Biochemist: The target is a DUF2780 domain-containing protein from Spirosomataceae: MKKVFLVFGLLILGLSAQSQSLDGLLDNVMSLQKKGDNAGLSSAISQLSSGIETEANDTGGDFKAGLLSQAANLSKLAPLASSGMVKEGPLKKIINTVKLMLGANRIGNMLGGGSGLIGKAAALKSGLSLMQGGSSILGSKSGGLNDLIGGAMGNVNKLDGGGLAAKAAEKALPSQLGGILSMAKGIL

The starting nanobody is: QLQLQESGPGLVKPSETLSLTCTVSGGSVGSVLYSWGWIRQPPGKGLEWIGHIDYDGDTNYNPSLENRVTISVDTSKNQFSLKLSSVTAADTAVYYCARGPIIDDLISADSFDYRGQGTLVTVSS

All structures and binding changes here are computed predictions, unconfirmed by measurement.

Would I102M, in the binder's CDR3, be a predicted step backward?

Structural biologist: Yes, modelled binding worsens. I102 rests against target K93, whereas methionine leaves no reliable pose. A branched, less flexible side chain may fit better.

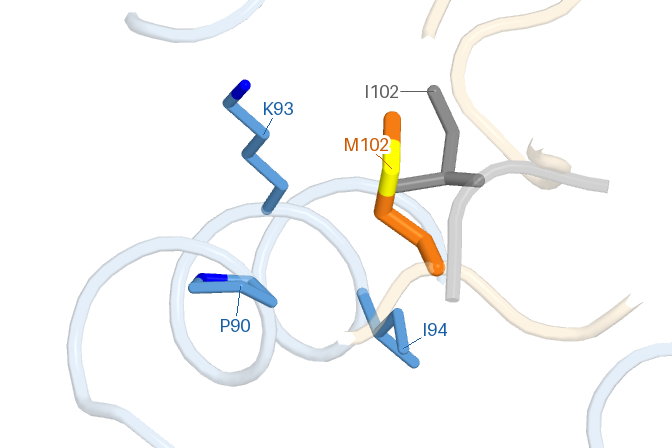
I102M near target P90, K93 and I94, with the old side chain gray, the new orange and target residues blue. Each close-up shows one of several predicted models, with close polar atoms joined by dashes; some don't hold up in repeat predictions, and the text doesn't count them.

Biochemist: Is Y55F, in CDR2, expected to gain affinity?

Structural biologist: No, predicted affinity is about unchanged. Both rings lie against target K93, suggesting the hydroxyl is dispensable. Tyrosine stays.

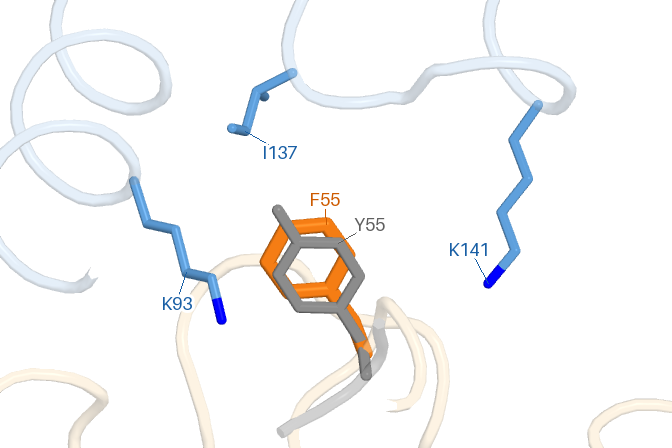
Y55F beside target K93, I137 and K141.

Biochemist: Does Y55A weaken predicted binding?

Structural biologist: Yes, it does. Alanine removes the ring that meets target K93, and the binder's placement becomes uncertain. Since phenylalanine is tolerated, the ring's bulk probably matters.

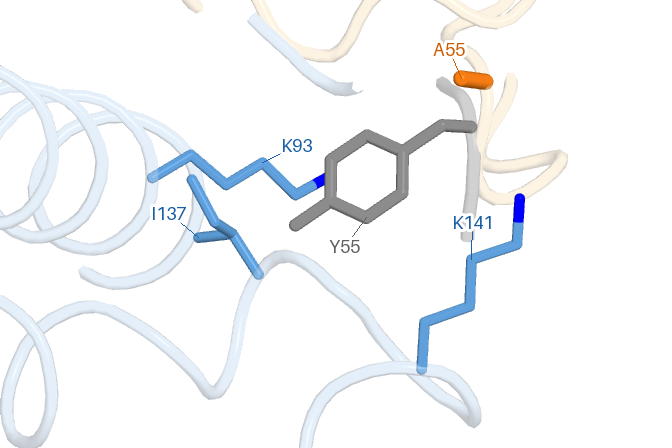
Y55A beside target K93, I137 and K141.

Biochemist: Would L33Q, in CDR1, be a step backward?

Structural biologist: No, a large predicted step forward. Leucine touches only L188, the target's last residue. Glutamine keeps that contact, reaches target M101 and hydrogen-bonds to the L188 backbone. Binder S31 also bonds to that backbone, binder V32 pairs backbone to backbone with target I187, and binder I103 meets target N73. The amide seems to anchor CDR1 in a way leucine cannot. This becomes the parent sequence.

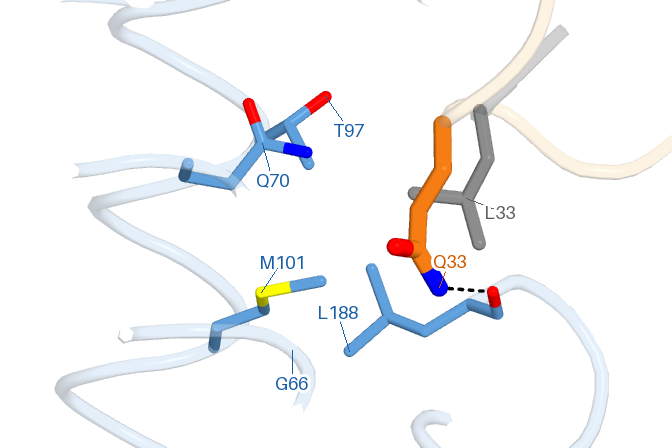
L33Q among target Q70, T97, M101 and L188.

Biochemist: Do S31W, Q33Y, I103T and D104Q together gain affinity?

Structural biologist: No, predicted affinity falls sharply, with no dependable pose. In the parent sequence, S31 and Q33 bond to the target's L188 backbone, I103 lies against target N73 and L77, and D104 only grazes the target. Bulky rings may disrupt the CDR1 anchor, but no edit can be singled out.

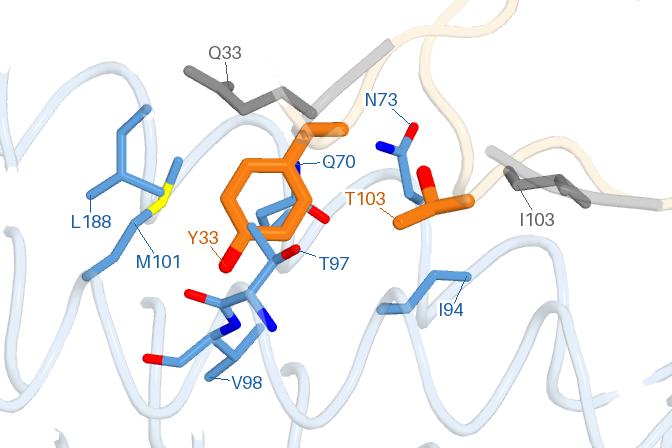
Q33Y and I103T, overlaid on the earlier pose, near target N73, M101 and L188.

Biochemist: Does P101T, in CDR3, weaken binding?

Structural biologist: Yes, it is predicted to. Either residue touches target N73, but binder Y55 loses target K93 and binder I102 loses target P90. Proline's rigidity may hold the loop in a shape that supports those contacts.

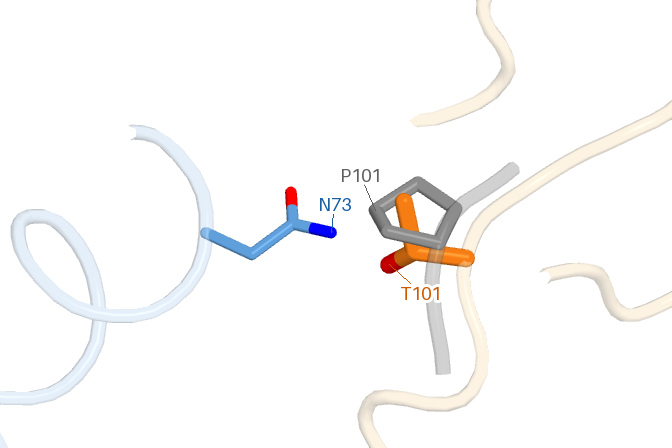
P101T beside target N73.

Biochemist: Would I103Y set this binder back?

Structural biologist: No, the prediction is more like standing still. Tyrosine keeps target L77 but gives up N73, while binder I102 picks up target I94. These shifts may cancel, and isoleucine stays.

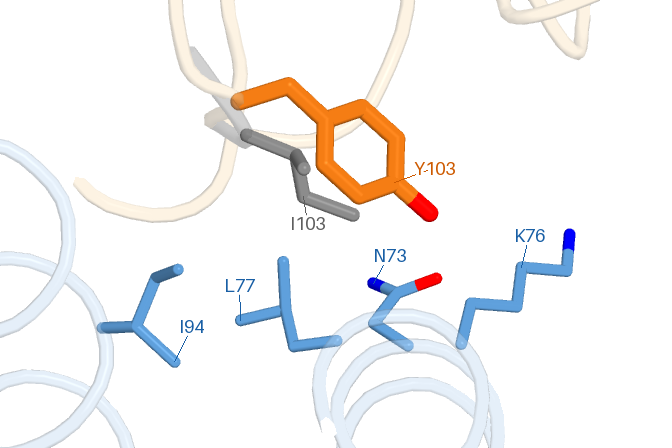
I103Y among target N73, K76, L77 and I94.

Biochemist: Is D104W, also in CDR3, a gain-of-affinity substitution?

Structural biologist: Yes, predicted affinity improves, and W104 joins the parent sequence. Aspartate only brushes target K87 and P90, and tryptophan has no consistent target partner, so the contacts don't explain the gain.

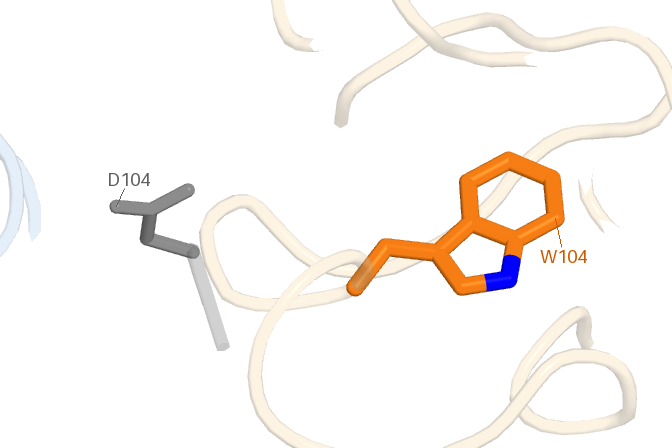
D104W, with the old binder overlaid on the new pose and no target residue close enough to draw.

Biochemist: Do G30S, Q33L, L106E and I107P weaken binding?

Structural biologist: Yes, greatly in the prediction, and no convincing pose remains. G30 scarcely reaches target I187, but Q33 anchors CDR1, while L106 and I107 in CDR3 rest on target L80 and K76, respectively. Losing the amide, placing charge against leucine or constraining the backbone with proline could each contribute.

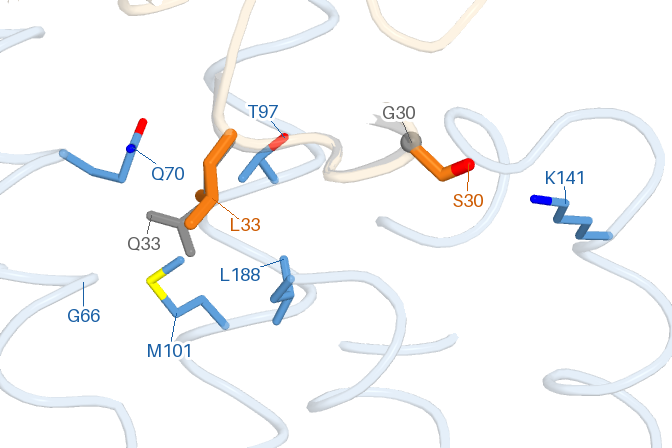
Q33L and G30S near target M101, K141 and L188.

Biochemist: Would Y55F be a step backward on the current parent sequence?

Structural biologist: No, computed binding holds about level. Either ring now contacts target K93 and I137, so the hydroxyl again seems to add little. The edit is not kept.

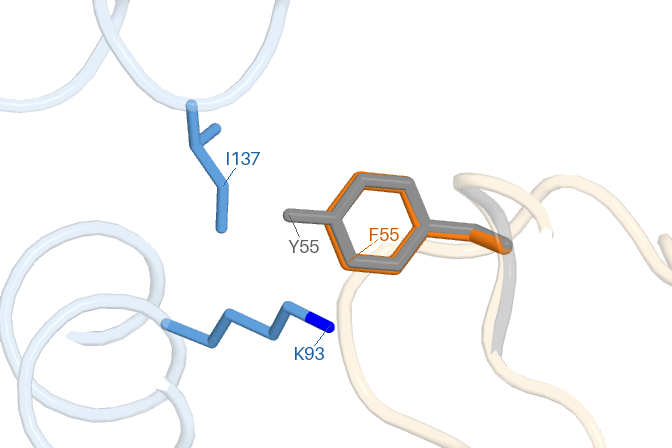
Y55F beside target K93 and I137.

Biochemist: Is Q33I with Y34D, Y55Q and L106W a gain-of-affinity combination?

Structural biologist: No, expected affinity drops steeply, and the binder cannot be placed reliably. The edits remove Q33's hydrogen-bonding group and the ring against target K93 and I137, and enlarge the side chain at target L80. Binder Y34 has no stable target contact, though it might support its loop. Their effects cannot be separated.

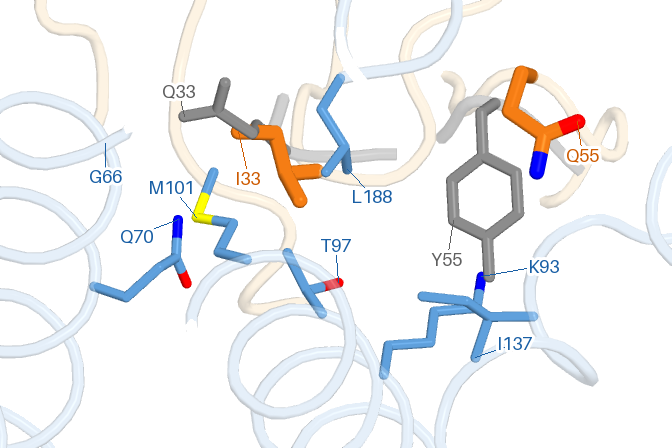
Q33I and Y55Q near target K93, M101, I137 and L188.

Biochemist: Do V32I, Q33L, Y55F and S111P weaken binding?

Structural biologist: Yes, predicted binding is much weaker. L33 still touches target M101 and L188 but loses the hydrogen bond, and binder I102 loses target P90. There are additions too: I32 trades target I137 for L138 and L188, the F55 backbone bonds to target K141, and binder L106 reaches target L77 and P90. Binder position 111 makes no lasting contact either way. Given the earlier L33Q result, losing the amide is the likeliest cause, and extra nonpolar contact apparently cannot compensate.

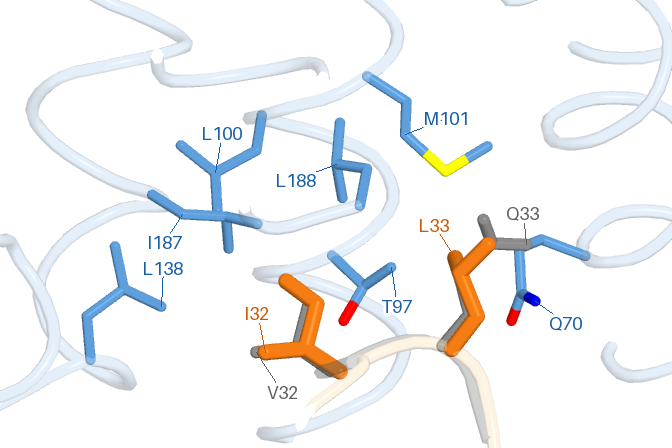
V32I and Q33L among target T97, M101, L138, I187 and L188.

Biochemist: Would D54Q, in CDR2, be a step backward?

Structural biologist: No, modelled binding hardly moves. The salt bridge to target K93 becomes a hydrogen bond, binder Y55 loses K93, and binder I102 gains target I94. The charge at 54 looks optional, though the parent sequence keeps aspartate.

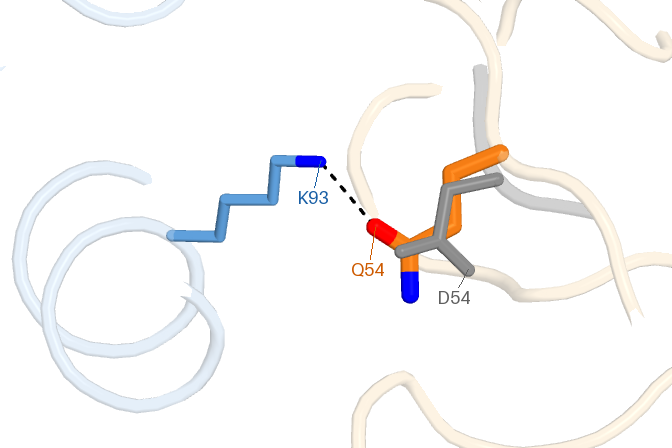
D54Q beside target K93.

Biochemist: Do V32I, D54Y, Y55F and S108D together raise affinity?

Structural biologist: Yes, predicted affinity improves, and all four enter the parent sequence. I32 keeps target T97 and I187, exchanges I137 for L138 and L188, and adds a hydrogen bond from its backbone to T97. Y54 lies against target K93 in place of the salt bridge, while F55 keeps only target I137. Binder D58 gains packing against target K93, and binder I102 against target I94. Binder position 108 has no regular partner before or after.

A closer nonpolar fit may explain the gain, though no edit earns the credit alone. V32I and Y55F appearing here also strengthens the suspicion against Q33L in their earlier combination.

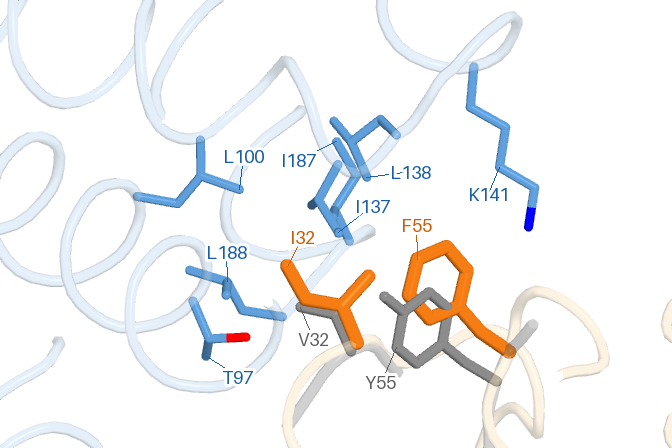
V32I and Y55F among target T97, I137, L138, I187 and L188.

Biochemist: Does I102D weaken binding?

Structural biologist: Yes, by a large predicted margin. Isoleucine sits against target K93 and I94. Aspartate keeps I94 and hydrogen-bonds to target Q70 and N73, but leaves K93. Binder Q33 also loses its packing against target L188, and binder L106 against target L80. The new bonds probably cannot repay the cost of stripping water from a charge beside a nonpolar surface.

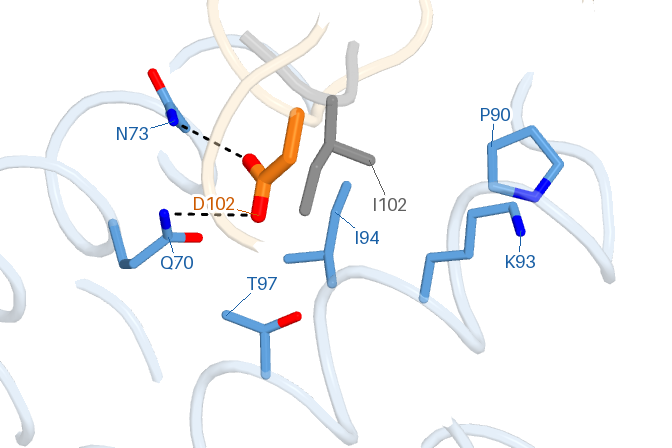
I102D among target Q70, N73, K93 and I94.

Biochemist: Would I32Q be a step backward?

Structural biologist: Yes, computed binding worsens. Glutamine retains the contact and backbone pairing with target I187 but loses T97, L138 and L188, although binder I103 gains target K76. Unlike its neighbor at 33, this position seems to prefer a branched hydrophobic side chain.

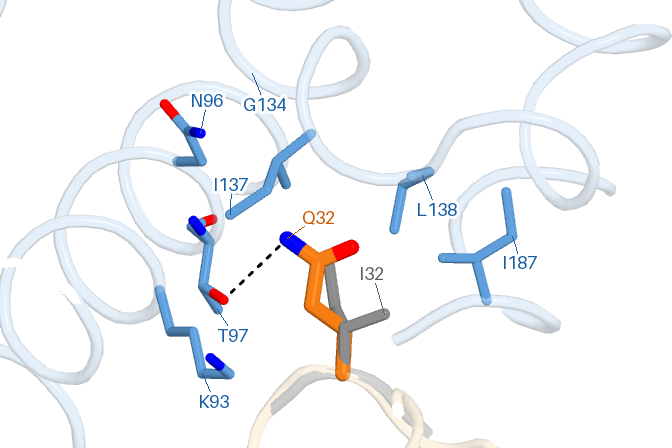
I32Q near target T97, I137, L138 and I187.

Biochemist: Is Y54E with I102W, I103T and L106V a gain-of-affinity combination?

Structural biologist: No, it greatly reduces predicted affinity and leaves no trustworthy pose. It removes the ring at target K93 and reshapes the CDR3 side chains covering target N73, L77, L80, K93 and I94. Tryptophan may crowd that surface while threonine and valine underfill it, but the individual effects are unresolved.

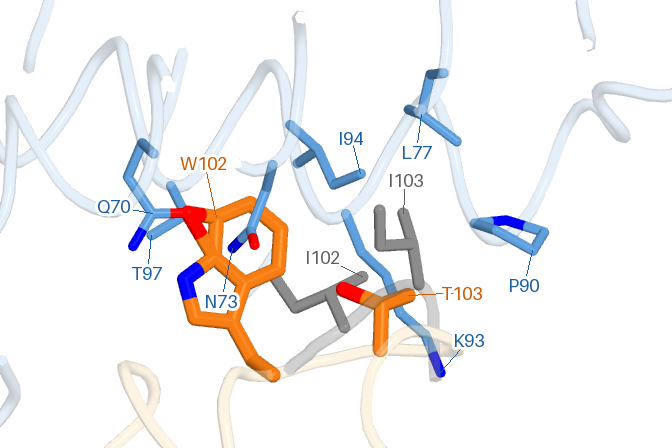
I102W and I103T near target N73, L77, K93 and I94.

Biochemist: Which design comes out best overall?

Structural biologist: The one carrying V32I, L33Q, D54Y, Y55F, D104W and S108D. It has a confidently modelled interface and is predicted to bind far better than the starting nanobody: QLQLQESGPGLVKPSETLSLTCTVSGGSVGSIQYSWGWIRQPPGKGLEWIGHIYFDGDTNYNPSLENRVTISVDTSKNQFSLKLSSVTAADTAVYYCARGPIIWDLIDADSFDYRGQGTLVTVSS

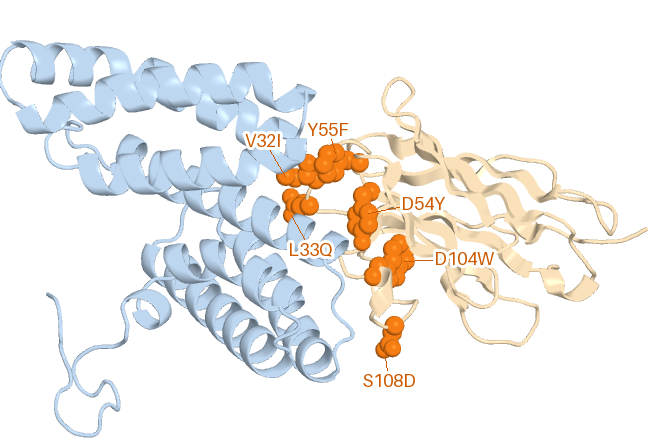
The whole final complex, with the target pale blue, the binder pale orange and side chains that differ from the start as orange spheres.

Biochemist: What does this target want from a binder?

Structural biologist: The predictions favor a CDR1 fastened to the target's C-terminus. Binder S31 and Q33 hydrogen-bond to the L188 backbone, with glutamine giving the clearest single gain. Between them, a branched hydrophobic residue at 32 fits against target T97 and I187.

In CDR2, they favor an aromatic ring at 55 against target I137, with binder D56 and D58 forming salt bridges to target K93, though neither aspartate is tested by an edit. Position 54 can meet that lysine through charge, a hydrogen bond or a ring.

In CDR3, they favor proline at 101, isoleucine at 102 against target K93 and I94, and hydrophobic side chains at 103 and 106 for target L77 and L80. Tryptophan at 104 is favored for unclear reasons.

The changes to avoid are leucine at 33, glutamine at 32, alanine at 55, threonine at 101, and methionine or especially aspartate at 102. Extra contacts alone do not ensure better predicted binding: each side chain has to suit the chemistry of the patch it meets.